The target was a helix-turn-helix transcriptional regulator from Roseibium.

Target sequence: MNATAEMLTSREQEAFASDTAIMTIDEVLADTKLGKTTVYELMATGTFPKSFKLVGKKMVWLRSEIEHWKRWRIEVSKGDERWHPPAE

Starting nanobody, numbered sequentially along the chain: QVQLQESGGGLVQAGDSLRLSCTTSGSILSFPTMGWFRQAPGEEREFGASIRGLGRTNYADSVKGRFTISRDNAKNTVYLQMNSLKAEDTAVYYCAASPRWYAYSESDYPYWGQGTQVTVSS

Backbone model:
């Protein structure tokens, strides 16, 4: 899947609906390259995917939600005038 | 400061289709979640549809299968395609925008358009 896609296709939407892979906080940090404090600040403002309880007190994220959020953030960054696409 | 402008409302017959548009005054990319709500005379405003990110959609049961929400980020526009319209769809339709990744209720949407009237004759 290409991180620069503008809108999800019907196939991508179906794939996201069926993807139940889960991520711990450490996996989220490694995948997004964000700091822990940043992730929790984004969650507090409602601008990051929500975690949920897996079993007991274990909090995890759906990988599909993290991937969708990252694709959105890339789209936002492409709209920033300071962002420069790779030279052809 | 953000302004939302709806258009495309009007009077149609039952069974007809109508497409609503909503443009944002700034970049629509400020709003991961966009939605359409509606309010019939004498009733509370109710959720119709929402779109999050690059195409994750949600619909009220009453419109599911008949209405389609979409967004065109390059045009700063969100659409509501309404097919198989019924008299019960008569309402003022409001575009709403949220900076939140998740927006489920009216209180999650700080920005609203003025509304556009849709009237469906039987």
């Amino acid at each position: 899947m290409n991180a620069t896609a503008e809108m999800l296709t019907s196939r991508e939407q179906e794939a996201f609906a069926s993807d139940t892979a889960i991520m711990t906080i450490d996996e989220v940090l490694a995948d997004t390259k964000l700091g822990k404090t940043t992730v929790y600040e984004l969650m507090a403002t409602g601008t990051f995917p929500k975690s949920f309880k897996l079993v007991g007190k274990k909090m995890v994220w759906l990988r599909s939600e993290i991937e969708h959020w990252k694709r959105w953030r890339i789209e936002v960054s492409k709209g920033d005038e300071r962002w420069h696409p790779p030279a052809e | 400061q953000v302004q939302l402008q709806e258009s495309g409302g009007g009077l149609v017959q039952a069974g007809d289709s109508l497409r609503l548009s909503c443009t944002t005054s700034g970049s629509i990319l400020s709003f991961p979640t966009m939605g359409w709500f509606r309010q019939a005379p004498g009733e509370e405003r109710e959720f119709g549809a929402s779109i999050r990110g690059l195409g994750r959609t949600n619909y009220a049961d009453s419109v599911k299968g008949r209405f389609t929400i979409s967004r065109d980020n390059a045009k700063n526009t969100v659409y509501l395609q309404m097919n198989s319209l019924k008299a019960e769809d008569t309402a003022v339709y409001y575009c709403a925008a949220s900076p939140r990744w998740y927006a489920y209720s009216e209180s999650d949407y700080p920005y609203w358009g003025q509304g556009t009237q849709v009237t469906v004759s039987s």

All structures and binding effects below were predicted by computation, and none was measured.

## Round 1

Note on binder edits Gly53 to Lys and Trp101 to Phe: together they greatly weakened predicted affinity. Trp101, in CDR3, had rested against target Thr47, Pro49, His68, Trp69 and Trp72, its backbone hydrogen-bonded to that of target Gly46. Gly53, in CDR2, had only grazed the target. The variant could not be placed reliably, so the cause stayed uncertain: a smaller ring may have underfilled the site, or lysine may have crowded CDR2. The starting design remained the baseline.

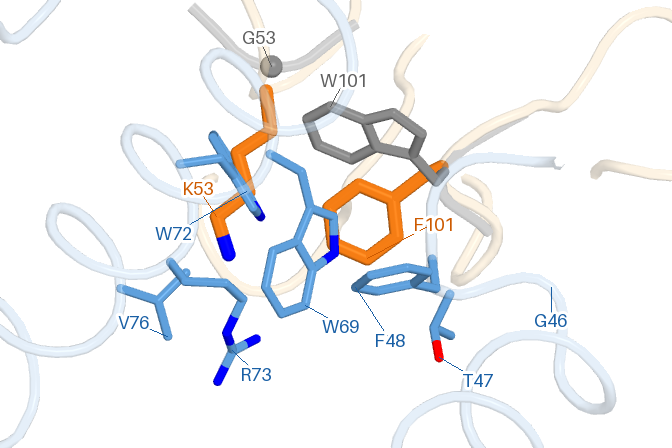
Trp101 to Phe and Gly53 to Lys, overlaid on the earlier pose, with old side chains gray, new ones orange and target residues, including Thr47, Trp69 and Trp72, blue. Dashes in these pictures mark polar contacts in a single prediction; the description keeps to bonds found in a majority of the models.

## Round 2

Carrying Leu29 to Ser and Arg100 to Trp, the nanobody was predicted to bind far more weakly than the baseline. Leu29, in CDR1, had made nonpolar contact with Trp72 and Val76 on a target helix, while Arg100, in CDR3, had brushed target Thr45 and Gly46. No dependable binding arrangement emerged. Losing leucine's hydrophobic surface was a plausible cause, although the added tryptophan could also have contributed. Both edits were dropped.

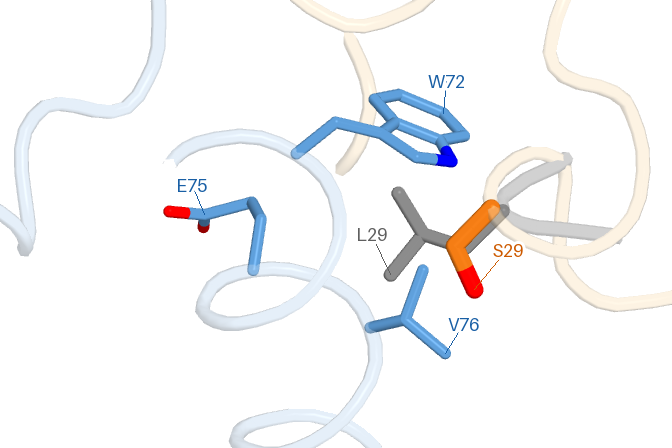
Leu29 to Ser, overlaid on the earlier pose beside target Trp72, Glu75 and Val76.

## Round 3

Relative to the baseline, Gly55 to Ser made the predicted interaction stronger. This CDR2 glycine had skimmed target Met7, Leu8, Gln13 and His68. With serine, the binder shifted and residue 55 formed a backbone hydrogen bond to target His68, while binder Tyr102 lost its hydrogen bond to target Glu65. Serine is less flexible than glycine and may have steadied the loop in a favorable position. Ser55 entered the baseline.

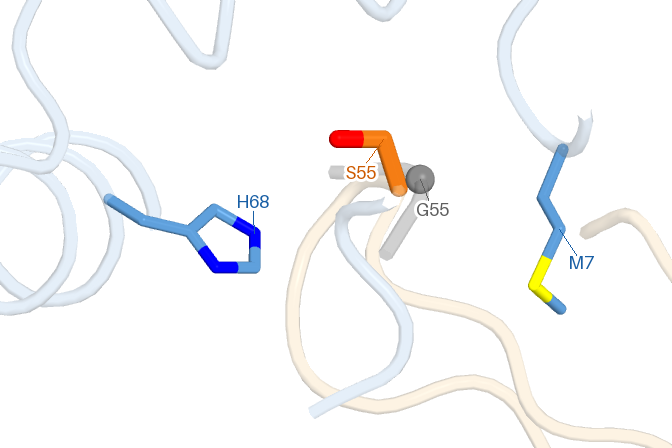
Gly55 to Ser, with target Met7 and His68.

## Round 4

When Tyr59 to Phe and Tyr102 to Asn were introduced, the modelled complex was tighter than the baseline. Binder residue 59 had no lasting target contact in either form. In CDR3, Tyr102 had leaned against target Pro49 and Lys50 and hydrogen-bonded to the Lys50 backbone. Asn102 still touched Lys50 but bonded to the backbones of target Gly46 and Phe48.

A short amide suits the exposed backbone of a loop, making Asn102 the likelier contributor, though neither edit was tried alone. Both were carried forward.

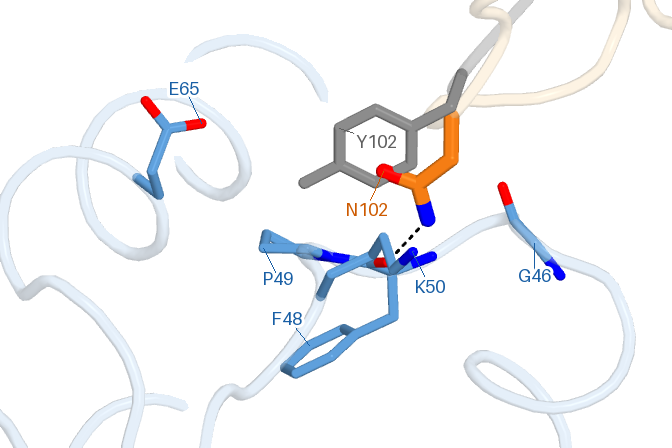
Tyr102 to Asn, with target Gly46, Phe48, Pro49, Lys50 and Glu65.

## Round 5

Note on Leu54 to Phe with Arg100 to Trp: predicted affinity fell below the baseline. In CDR2, Phe54 kept leucine's contacts with target Arg71, Trp72 and Glu75 and its backbone hydrogen bond to target His68, and also pressed against that histidine. Trp100, like arginine, hardly engaged the target loop. Binder Asn73 gained contact with target Trp72, but binder Ser55 lost its bond to His68. That loss, or a bulky indole left with little to bury against, might have explained the decline. Neither edit was kept.

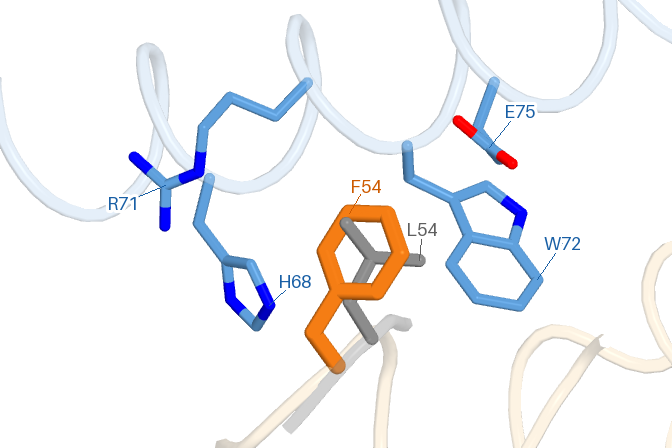
Leu54 to Phe, with target His68, Arg71, Trp72 and Glu75.

## Round 6

Carrying Phe31 to Ala, the design was expected to be a far weaker binder than the baseline. Phe31, in CDR1, had made only glancing contact with target Trp72, yet the variant had no reliable placement. Direct contacts did not explain so large an effect; the ring may instead have supported the shape of its own loop. Phe31 stayed.

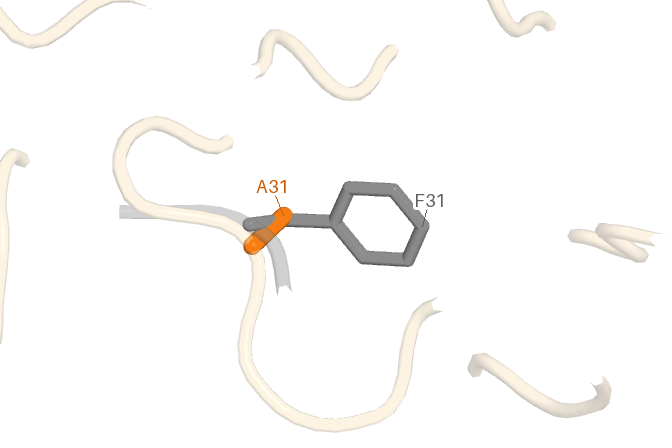
Phe31 to Ala, overlaid on the earlier pose, with no target residue near enough to draw.

## Round 7

Relative to the baseline, Phe31 to Met with Pro32 to Ile made the computed interaction much weaker. Met31 remained marginal to target Trp72, while Ile32 kept proline's contact with that residue and also reached target Thr47. Binder Trp101 gained contacts, but binder Asn102 lost its backbone bond with target Gly46, and binder Tyr104 left target Lys50. Replacing an aromatic ring and a rigid proline may have reshaped CDR1 enough to disturb CDR3. The pair was discarded.

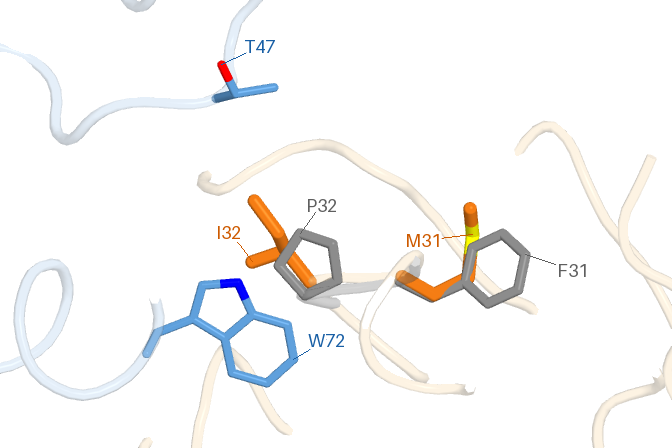
Pro32 to Ile and Phe31 to Met, with target Thr47 and Trp72.

## Round 8

When Leu54 to Phe and Ser55 to Tyr were introduced, the predicted complex was tighter than the baseline. Phe54 preserved leucine's contacts with target His68, Arg71, Trp72 and Glu75. Tyr55 lay against His68 in place of serine's backbone hydrogen bond. The pose shifted, bringing binder Arg100 against target Gly46 and binder Trp101 against target Phe48.

The neighboring aromatic rings may have covered the helix more fully and seated CDR3 more closely. Phe54 had also been part of the unfavorable pair in round 5, so it could not be credited alone. Both edits joined the baseline.

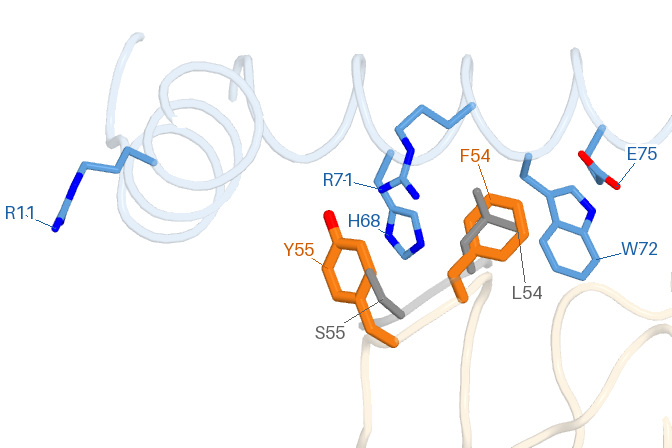
Leu54 to Phe and Ser55 to Tyr, with target Arg11, His68, Arg71, Trp72 and Glu75.

## Round 9

Note on Arg100 to Val: it weakened predicted affinity compared with the baseline. Valine touched target Thr47 rather than Gly46, and binder Trp101 lost target Phe48, although binder Phe54 and Asn102 gained contacts. Branching close to the backbone may have nudged the adjacent tryptophan out of position, and loss of the charge may also have mattered. Arg100 was retained.

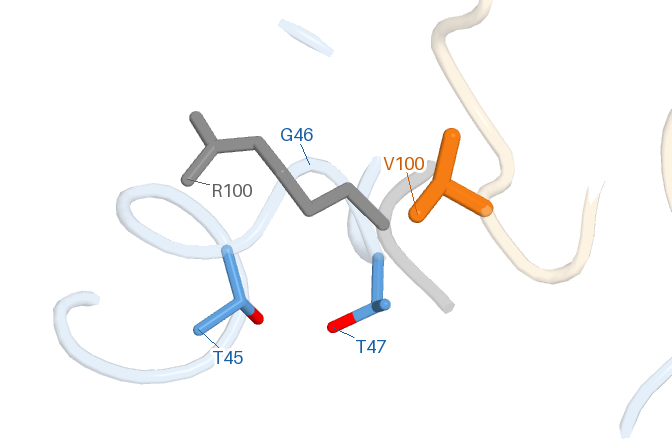
Arg100 to Val, with target Thr45, Gly46 and Thr47.

## Round 10

Carrying Phe54 to Gln and Trp101 to His, the nanobody was predicted to bind far less well than the baseline. Phe54 had covered the target helix around Trp72, and Trp101 had bridged that helix and the loop from Gly46 to Pro49. The variant gave no trustworthy pose. Both replacements were smaller and more polar, so reduced hydrophobic burial was a reasonable inference, but their effects could not be separated. The baseline stood.

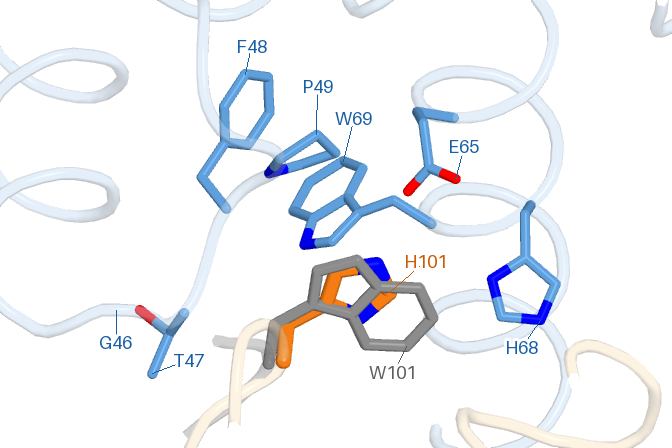
Trp101 to His, with target residues including Thr47, Phe48, Pro49, His68 and Trp69.

## Round 11

Relative to the baseline, Pro32 to Ile with Tyr104 to Arg made the modelled interaction far weaker. Ile32 still met target Trp72, but Arg104 had no steady contact where tyrosine had lain against target Lys50, possibly because the positive charges repelled. Binder Trp101 gained a hydrogen bond to target Glu65 but lost Trp72. As in round 7, binder Asn102 lost its backbone bond with target Gly46, casting suspicion on the shared Ile32 without isolating it. Neither edit was adopted.

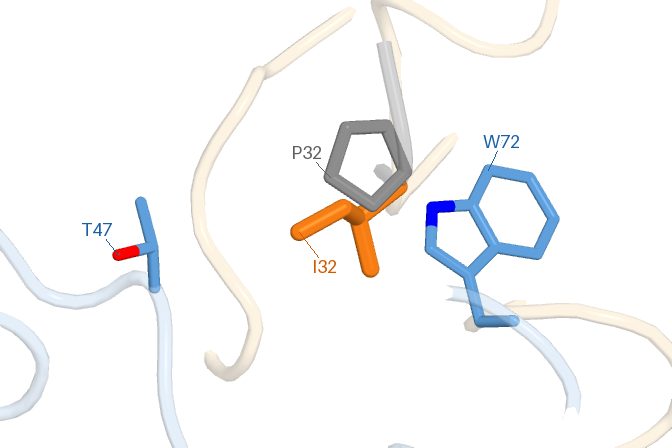
Pro32 to Ile, with target Thr47 and Trp72.

## Round 12

When Ile28 to Tyr and Phe54 to Tyr were introduced, the computed complex was much weaker than the baseline. The binder took a different pose. Ile28, in CDR1, had scarcely reached target Trp72, whereas Tyr28 covered target Trp72, Glu75 and Val76. Tyr54 left phenylalanine's site for target Ser64. The new CDR1 ring may have competed for the helix, or the hydroxyl at 54 may have fitted poorly. Both edits were set aside.

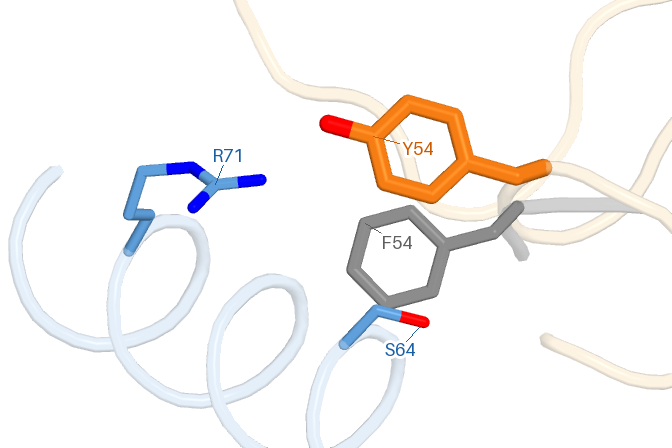
Phe54 to Tyr, with the old binder overlaid on the new pose near target Ser64 and Arg71.

## Round 13

Note on Arg100 to Phe with Asn102 to Tyr: the pair lowered predicted affinity from the baseline. Phe100 only brushed the target loop where arginine had rested against Gly46. Tyr102 recovered its earlier contacts with target Pro49 and Lys50 but gave up asparagine's bonds to target Gly46 and Phe48. Binder Trp101 also lost Phe48, and gains by binder Arg56 and Tyr104 apparently did not compensate. This fitted a preference for asparagine at 102, though Phe100 could have shared responsibility. The baseline was unchanged.

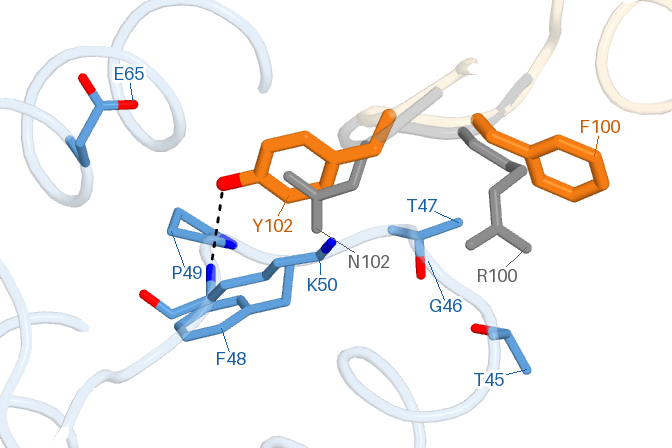
Asn102 to Tyr and Arg100 to Phe, with target Thr45 through Lys50 and Glu65.

## Round 14

Carrying Tyr55 to Asn, the design was expected to bind about as well as the baseline. The pose shifted, and asparagine only grazed target His68, against which tyrosine had rested. The ring therefore seemed dispensable, suggesting that its contact was not the main source of the gain in round 8. Tyr55 stayed in the baseline.

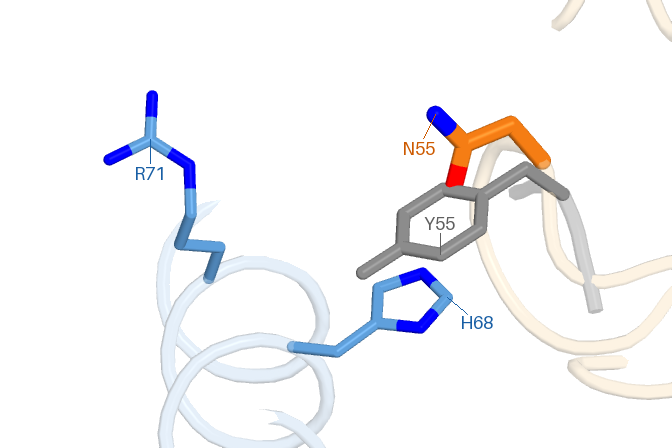
Tyr55 to Asn, with target His68 and Arg71.

## Round 15

Relative to the baseline, Pro32 to Gly with Trp101 to Phe made the predicted interaction far weaker. Both original residues had touched target Trp72, and Trp101 had also spanned the target loop. The variant could not be positioned with confidence. Glycine may have loosened CDR1, while phenylalanine offered less surface than tryptophan. Round 1 had ended similarly with Phe101, though it too involved another edit. The pair was rejected.

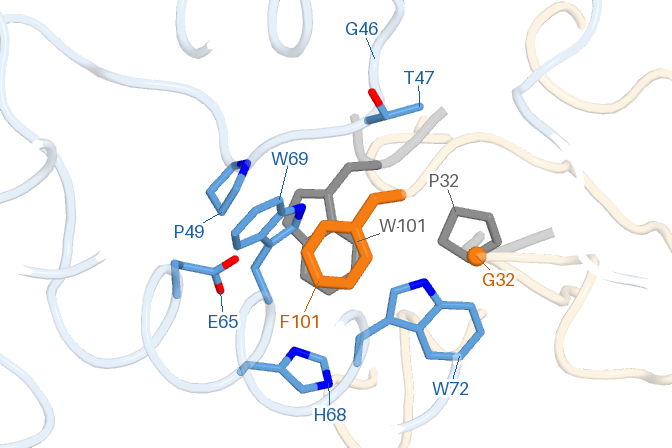
Trp101 to Phe and Pro32 to Gly, with target residues including Thr47, Pro49, Trp69 and Trp72.

## Round 16

When Leu29 to Ile and Phe54 to Pro were introduced, the modelled complex was far weaker than the baseline. Ile29 kept target Trp72 and Val76 but exchanged Glu75 for Gly79. Pro54 touched target His68 and Trp72, losing Arg71, Glu75 and the backbone hydrogen bond to His68. Proline has little reach and no backbone NH, which plausibly cost more than new contacts by binder Arg52, Arg56 and Asn73 returned. A contribution from Ile29 remained possible, and neither edit was kept.

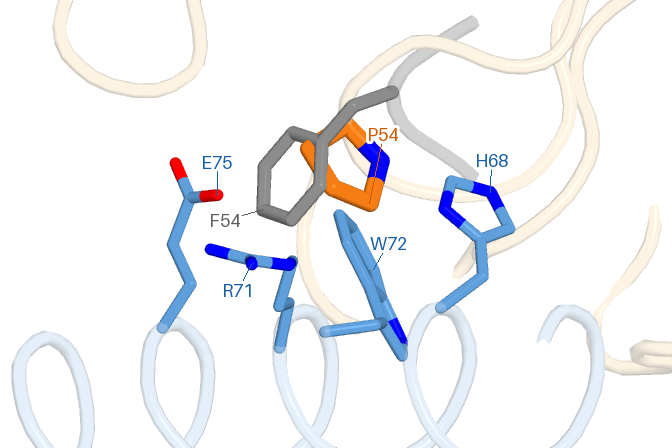
Phe54 to Pro, with target His68, Arg71, Trp72 and Glu75.

## Round 17

Note on Phe31 to Ile: it sharply weakened predicted affinity against the baseline. The binder shifted, taking residue 31 from the edge of target Trp72 to target Trp83. Contacts formed elsewhere, but binder Leu29 lost target Trp72, Glu75 and Val76. As with alanine in round 6, the result suggested that Phe31 organized CDR1, and hydrophobicity alone seemed insufficient for that role. The edit was dropped.

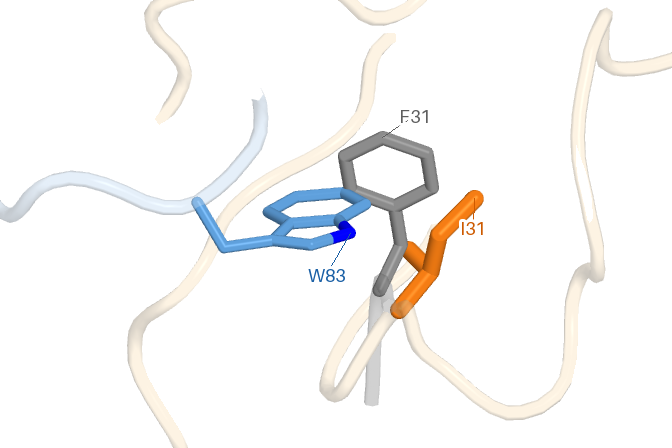
Phe31 to Ile, with the old binder overlaid on the new pose beside target Trp83.

## Final design

The best design was the baseline from round 8, predicted to bind far better than the start, with a confidently modelled interface. Its net edits were Leu54 to Phe, Gly55 to Tyr, Tyr59 to Phe and Tyr102 to Asn.

Final sequence: QVQLQESGGGLVQAGDSLRLSCTTSGSILSFPTMGWFRQAPGEEREFGASIRGFYRTNFADSVKGRFTISRDNAKNTVYLQMNSLKAEDTAVYYCAASPRWNAYSESDYPYWGQGTQVTVSS

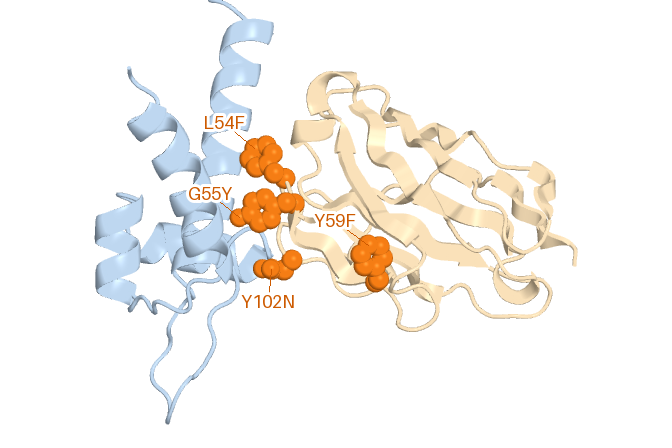
The final complex, with the target pale blue, the binder pale orange and side chains that differ from the start as orange spheres.

## What the predictions favored

Along the target helix around Trp72, the predictions favored nonpolar cover from binder Leu29, Pro32 and Phe54, with the large ring of binder Trp101 bridging to the neighboring target loop. That loop's backbone appeared to suit a short hydrogen-bonding residue at binder position 102, with binder Arg100 beside target Gly46 and binder Tyr104 against target Lys50. Binder Arg52 and Arg56 supplied salt bridges to target Glu65, though neither was edited. Binder position 55 was more permissive: serine improved on glycine, and later tyrosine and asparagine fared alike.

The clearest changes to avoid were alanine or isoleucine in place of binder Phe31, despite its slight target contact, and valine at 100. From paired edits only, the predictions also disfavored shrinking Trp101, replacing Leu29 or Pro32, putting a polar residue or proline at 54, and placing a positive charge at 104 beside target Lys50.